# Side-chain changes in a minibinder against a nucleotidyltransferase family protein

The target was a nucleotidyltransferase family protein.

Target sequence: MKKSPLILIKPMYIDLSSLNYAFQTKPLLIGGMAMEYYGLRKSGADIDFVLTSADYVSLAKKHPDHLKDLYGDLGVCVGLFELWRTIMLFGYDFLADRALEEETYRVISLEKLLFLKTLGISVPKYEQDVRLLVQKIGDIQYGKDKQFGANHFVR

Starting binder sequence: MDEYKKKFKEAEEEFYKDIEKLLDKMGAEGAEDFSEEDDAELKRIIKKLKKNLSAIKKKMLEEQ

Predicted complex (target, then binder):
Amino acid sequence: MKKSPLILIKPMYIDLSSLNYAFQTKPLLIGGMAMEYYGLRKSGADIDFVLTSADYVSLAKKHPDHLKDLYGDLGVCVGLFELWRTIMLFGYDFLADRALEEETYRVISLEKLLFLKTLGISVPKYEQDVRLLVQKIGDIQYGKDKQFGANHFVR
Amino acid sequence: MDEYKKKFKEAEEEFYKDIEKLLDKMGAEGAEDFSEEDDAELKRIIKKLKKNLSAIKKKMLEEQ
């Protein structure tokens, strides 16, 4: 029959409604949930997003007791959500380049995810993540993996 | 500001170029796993990127 496009194996649906906030710009999914989105490994419990500065400021004002500062990267924590203005000082516009679109959020591109994981390599599992990402990028580039389309890749 | 944005972009593009060359080599070998040589090259690429970005960030922060 016709194959529904995806399957996707049923990606993990991420419900943003618990934030009680209407984003001006779709938040950008990164981190372990982005790894899981690409089918590379299961994520831990935290759900990491990068926000535009405008959305970050608004959401941080709603949650003044849940702010964090990780070496200059400002964030706000709401339940399992970790909502960052920057990661390693890179902001939304840089990181969201060629992101994949979902209904209520975007997903960081494979190459930008590789870039971020490479920078965080002092965490042991990120070295393994980097290898998984390089293999996935290669599988897509050489046609072994067609799930995400060649257009979403380093060219 | 624009100068540093360009430098970050150049470092990122060099990183992707190095990764692409590694992938071409791995694909030419038909390998599905990282050989010891491929893994060593990946680590070299990572170290080079981190060194380049650290230098750019240090200069950028010193000019605030």

All structures and outcomes described here were computed, and none was measured in an experiment.

## 1. Y16E + D24E

In the binder's first helix, Y16 lay against target E111 and hydrogen-bonded to its backbone, while D24 hydrogen-bonded to target Y142. Predicted binding was essentially unchanged by the two mutations, and the starting design remained the parent sequence.

E24 only grazed Y142, but E16 and the binder's E12 both formed salt bridges with target R98. The new charge pairs may have offset the lost hydrogen bonds.

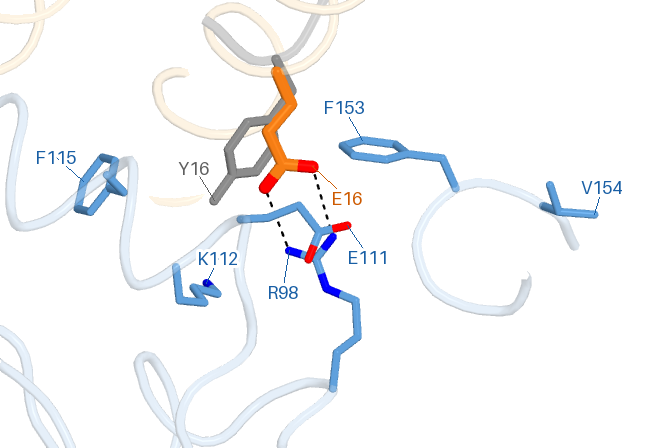
Y16E near target R98, E111 and K112, with the old side chain gray, the new one orange and target residues blue. Each close-up shows one of several predicted models, with close polar atoms joined by dashes; the text counts only contacts that most of the models share.

## 2. D33L + F34V

Both mutations lay in the loop between the binder's helices, where D33 brushed target Q135 and F34 rested on target R131 and V134. The variant ranked worse and was set aside.

L33 took over the contacts with R131 and V134 and made a backbone hydrogen bond to Q135, while V34 had no lasting partner. A neighboring leucine was apparently an incomplete substitute for the aromatic ring.

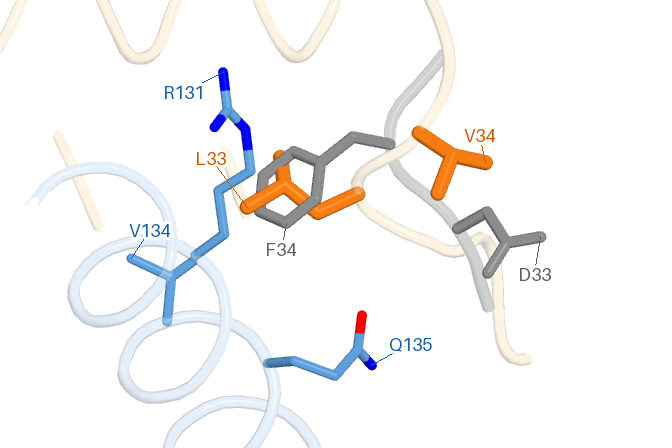
D33L + F34V beside target R131, V134 and Q135.

## 3. E12I + F34Y

Binder E12, in the first helix, touched target F94 and F115 and formed a salt bridge with target K112. Loop residue F34 covered target R131 and V134. The calculation disfavored this pair.

The binder shifted, placing I12 against F115 and L119 and Y34 against Q135. Its N-terminal end reached target L89, but binder F15, I19 and L23 each lost a hydrophobic contact. Either the missing salt bridge or the added hydroxyl could have prompted the move.

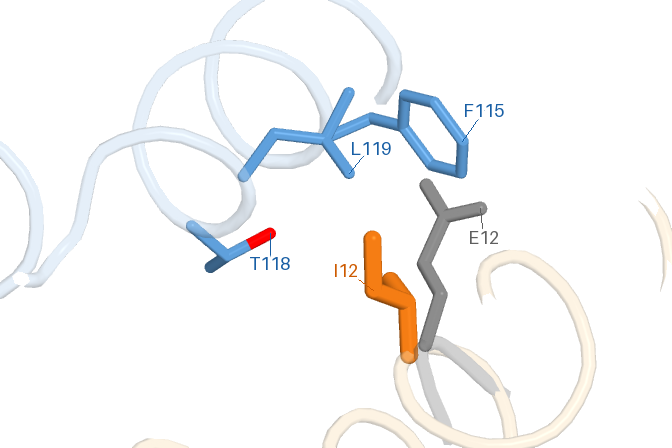
E12I with target F115, T118 and L119, the old binder superimposed on the new pose.

## 4. F34D + L42D

Binder F34 and the second-helix residue L42 shared a patch of the target, the former touching R131 and V134, the latter V130 and R131. With aspartate at both positions, the design ranked far worse.

No reliable binding arrangement emerged. Although a carboxylate can pair with arginine, these positions probably needed to cover nonpolar surface, where charges would be costly to strip of water.

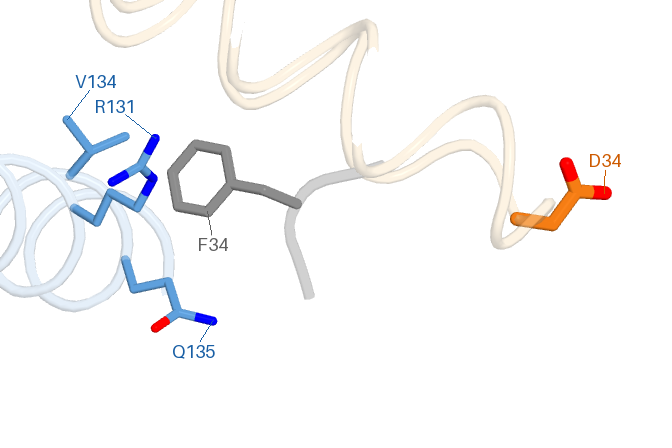
F34D near target R131, V134 and Q135, the variant superimposed on the earlier design's pose.

## 5. I19V + L49I

I19, in the binder's first helix, contacted target L114, and L49, in the second, lay across target F115, T118 and L119. Predicted binding was reduced, so neither mutation was kept.

V19 still reached L114 and also touched target V134, whereas I49 merely skimmed T118. This suggests that branching close to the backbone suited position 49 poorly, although the mutations were not tested separately.

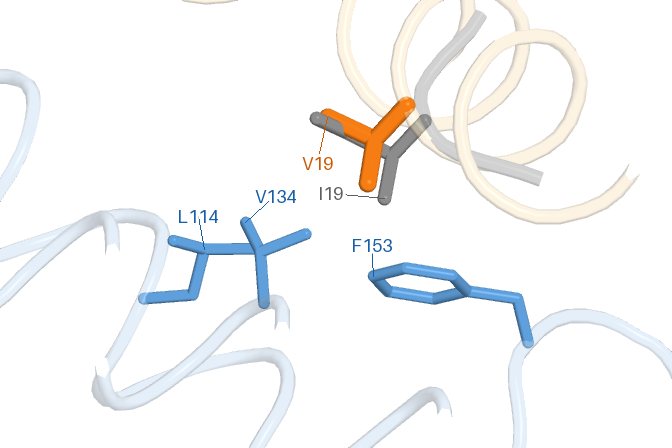
I19V among target L114, V134 and F153.

## 6. K43E

Binder K43, in the second helix, formed a salt bridge with target E127 but also lay near the positive charge of target R131. Reversing its charge left the ranking about the same, and the parent sequence stood.

E43 made no persistent target contact. An attraction and a repulsion had disappeared together and may have roughly canceled.

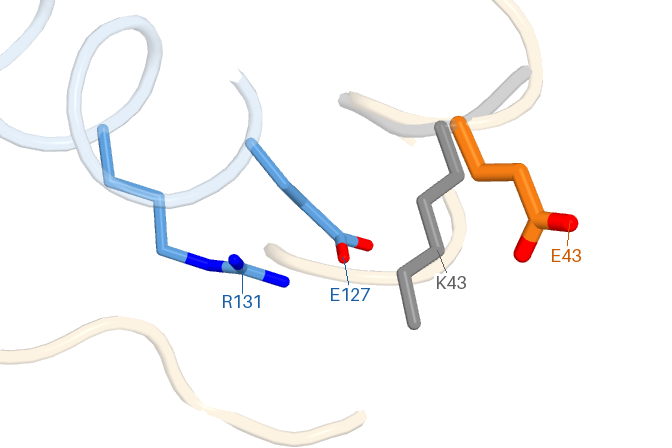
K43E near target E127 and R131.

## 7. L42Q + L53Q

Two leucines of the binder's second helix were replaced: L42, which touched target V130 and R131, and L53, which touched target F115 and L119. The variant was strongly disfavored by the calculation.

Both glutamines made only glancing contacts. The binder moved, E12 lost its salt bridge to target K112, and F15 came away from target F115. Polar amides seemed unable to hold the helix against these largely nonpolar patches.

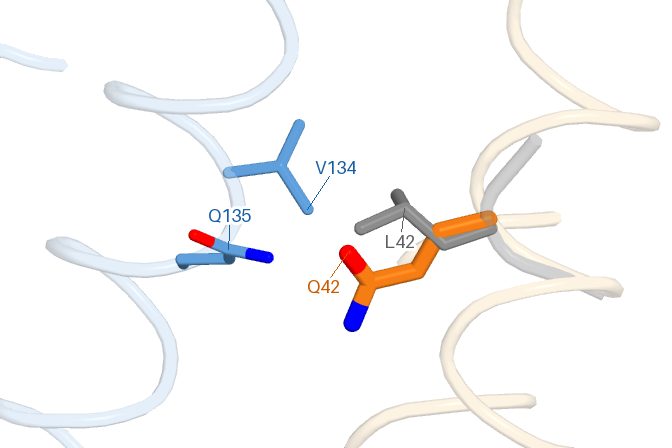
L42Q with target V134 and Q135, the old binder superimposed on the new pose.

## 8. I19F + K50W

Binder I19 sat against target L114, while K50, in the second helix, lightly touched target T118, L119, I121 and S122. Introducing two aromatic residues greatly reduced predicted binding.

The calculation could not place the binder with confidence. Crowding by one or both rings is plausible, but there were no dependable contacts to confirm it.

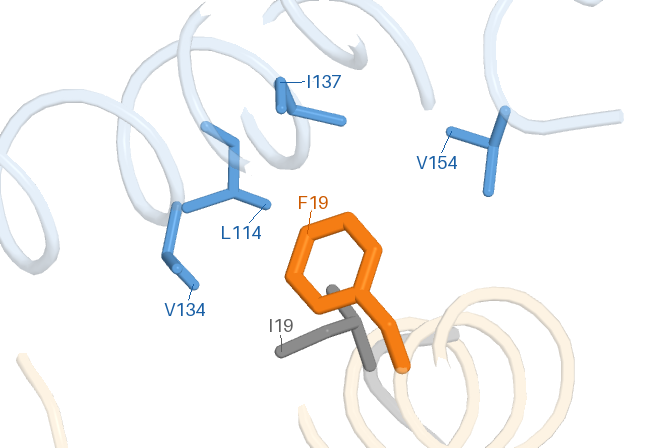
I19F with target L114, V134, I137 and V154.

## 9. K50H

Here K50 was mutated alone, removing a flexible binder side chain that only skirted target T118, L119, I121 and S122. The variant ranked better and became the parent sequence.

H50 hydrogen-bonded to the backbone of T118 and settled against L119. A compact ring offering both a polar group and a flat face probably suited this site better than lysine. Elsewhere, binder D33 gained a hydrogen bond to target Q135, and binder L49 lost contact with L119.

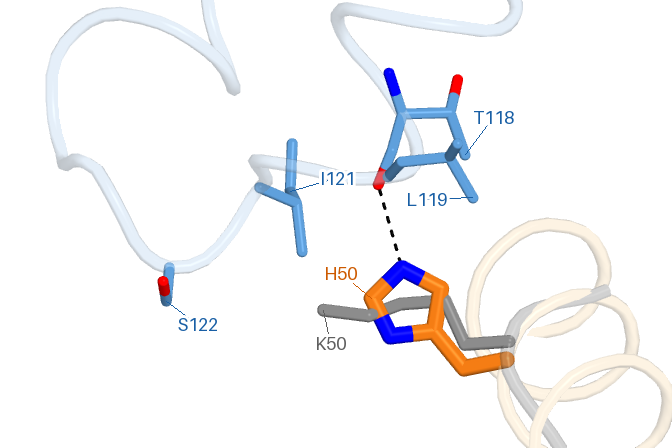
K50H beside target T118, L119, I121 and S122.

## 10. D33Q + F34V

In the new parent sequence, loop residue D33 hydrogen-bonded to target Q135, and F34 contacted target R131, V134 and Q135. Predicted binding fell sharply with these two mutations.

Q33 and V34 each did little more than brush Q135. Unlike L33 in variant 2, Q33 did not cover the surface vacated by phenylalanine, which may explain the larger penalty.

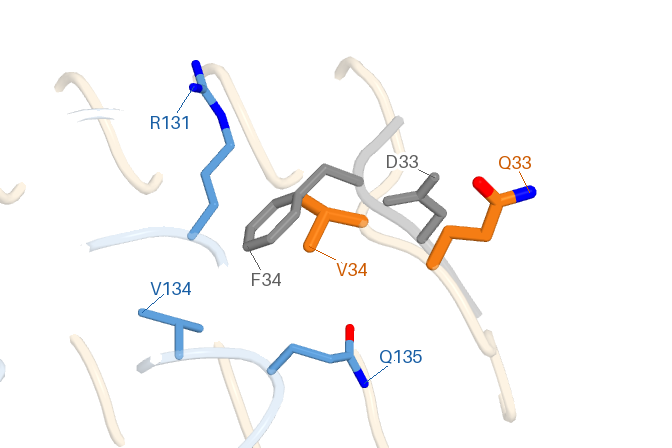
D33Q + F34V near target R131, V134 and Q135.

## 11. I19N

Binder I19 now lay among the hydrophobic target residues L114, V134 and F153. Asparagine in its place ranked far worse.

N19 scarcely reached L114, and binder Y16 lost its contacts with target F115 and F153. Since this mutation stood alone, it gave good grounds to infer that position 19 needed a nonpolar side chain.

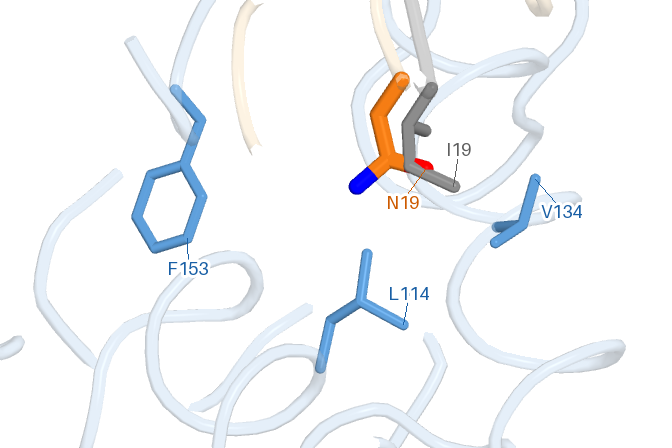
I19N with target L114, V134 and F153.

## 12. F34L

The binder's F34 ring, spanning target R131, V134 and Q135, was exchanged for leucine. The calculation disfavored the change.

L34 retained only R131. Binder D33 lost its hydrogen bond to Q135, though the backbone of binder A28 gained one to target K144. Hydrophobicity alone appeared insufficient here, and the breadth of the ring probably mattered.

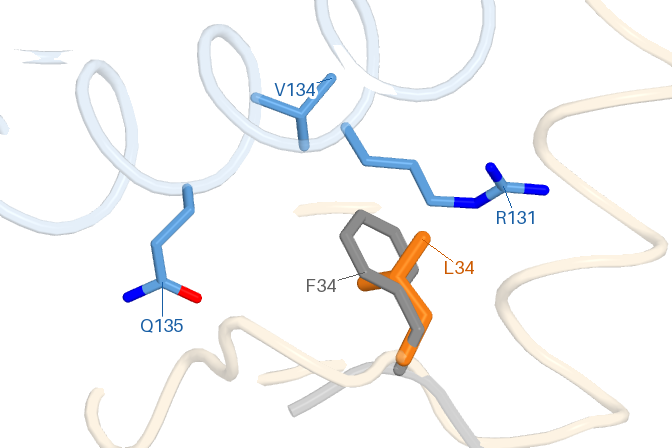
F34L beside target R131, V134 and Q135.

## 13. Y16R

Binder Y16 hydrogen-bonded to the backbone of target E111 and touched target E111, F115 and F153. The arginine variant ranked far below the parent sequence.

R16 formed a salt bridge with E111, but the backbone bond and aromatic contacts were gone, and binder D33, F34 and H50 also lost interactions. Because glutamate had been tolerated here in variant 1, ring loss seems an incomplete explanation. A positive charge near target K112 may have contributed.

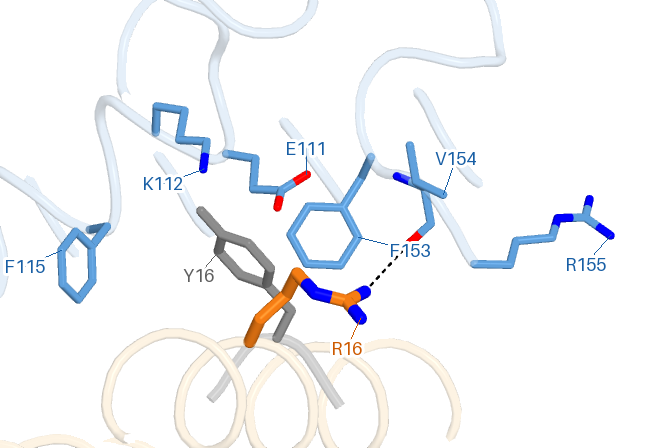
Y16R with target E111, K112, F115, F153 and R155.

## 14. L23F + K43R

L23, in the binder's first helix, fitted against target V134, I137 and G138, while binder K43 lay near the like-charged target R131. Predicted binding was greatly reduced.

R43 paired with target E127. F23 reached target Y142 but lost I137, and the hydrogen bond between binder D33 and target Q135 disappeared. The ring may have been too bulky for this site, though arginine's share of the penalty remained unknown.

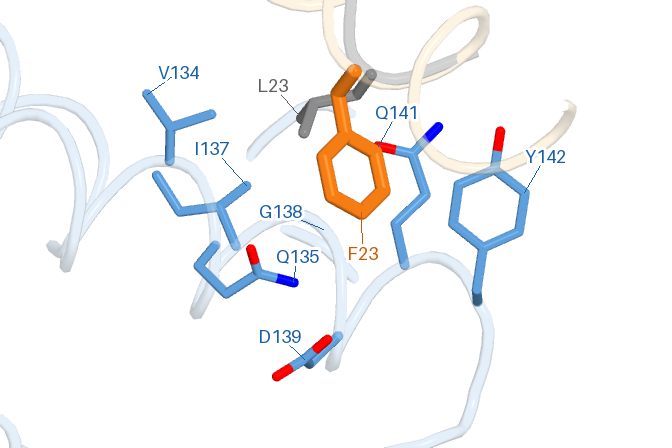
L23F with target V134, I137, G138 and Y142.

## 15. Y16Q + L23I

Both mutations fell in the binder's first helix. Y16 contacted target E111, F115 and F153, including a hydrogen bond to the E111 backbone, and L23 contacted target V134, I137 and G138. The calculation favored the pair, and both joined H50 in the parent sequence.

Q16 preserved the interactions with E111, and I23 kept V134 and I137. The other contacts lapsed, as did the hydrogen bond from binder D24 to target Y142. The contacts did not explain the gain, and neither mutation could be credited alone.

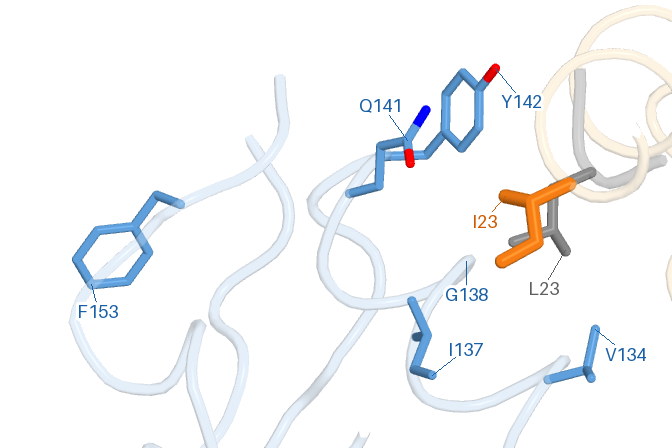
L23I among target V134, I137, G138 and Y142.

## 16. D39T

D39, in the binder's second helix, formed a salt bridge with target R131. Threonine left predicted binding about the same and was not adopted.

T39 had no regular target partner. The salt bridge apparently contributed little, as is common when water competes for both charges.

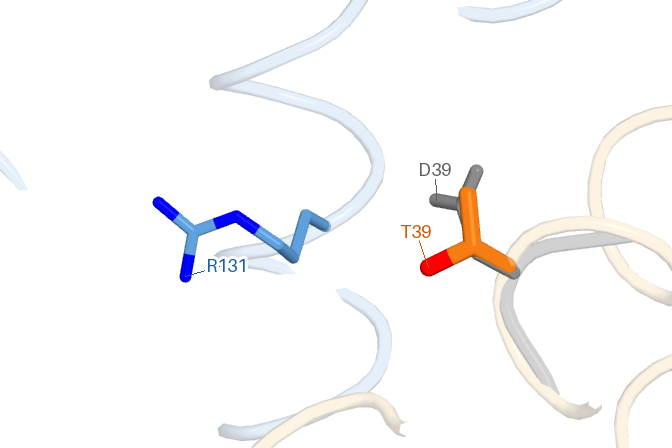
D39T near target R131.

## 17. E14Q + G27H

In the binder's first helix, E14 had no sustained target contact, and G27 only approached target Y142. Predicted binding improved, and both mutations were retained.

Q14 also stayed clear of the target, but H27 lay against Y142 and hydrogen-bonded to target K144. Binder D24 regained its bond to Y142, and binder I19 touched target V134. The contacts pointed to histidine filling unused space, although removing the charge at position 14 could also have helped.

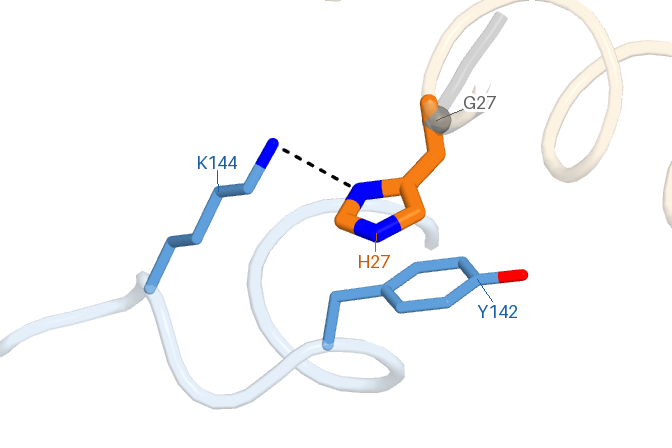
G27H beside target Y142 and K144.

## What the target wants from a binder

Variant 17 was the best design overall. Carrying E14Q + Y16Q + L23I + G27H + K50H, it ranked far better than the start and had a confidently predicted interface.

Final binder sequence: MDEYKKKFKEAEEQFQKDIEKLIDKMHAEGAEDFSEEDDAELKRIIKKLHKNLSAIKKKMLEEQ

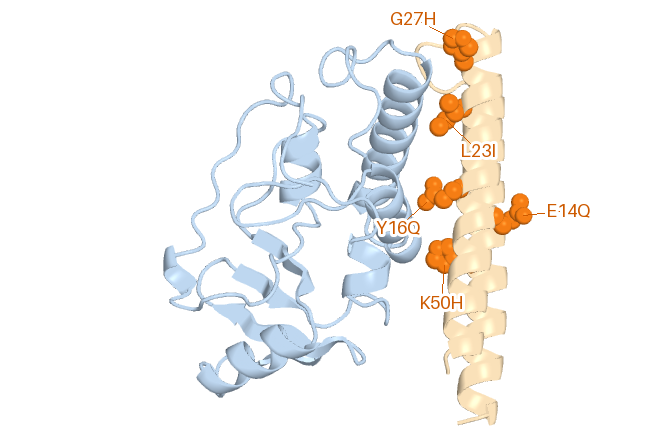
The final complex, with the target pale blue, the binder pale orange and side chains that differ from the start as orange spheres.

The predictions favor a nonpolar core over target L114, F115, T118, V130, V134 and I137. In the final binder, F15, I19, I23, F34, L42, I46, L49 and L53 supplied it, with F8 against target F90, although F8, F15 and I46 were never varied. The single mutations support a hydrophobic residue at position 19 and phenylalanine at 34. Paired mutations suggest keeping leucine at 42, 49 and 53 and an aliphatic residue at 23.

Around this core, the calculation favors side chains that combine close contact with a hydrogen bond: histidine at binder position 50 for the target T118 backbone and, with less certainty, histidine at 27 for target Y142 and K144 and glutamine at 16 for the target E111 backbone. The salt bridges from binder positions 39 and 43 were individually dispensable, while that from binder E12 to target K112 was never tested alone.

The predictions argue against polar or charged residues in the core, arginine at binder position 16 and smaller side chains at 34. Aromatic rings at 19 and 23 and tryptophan at 50 also call for caution, although each was tried only alongside another mutation.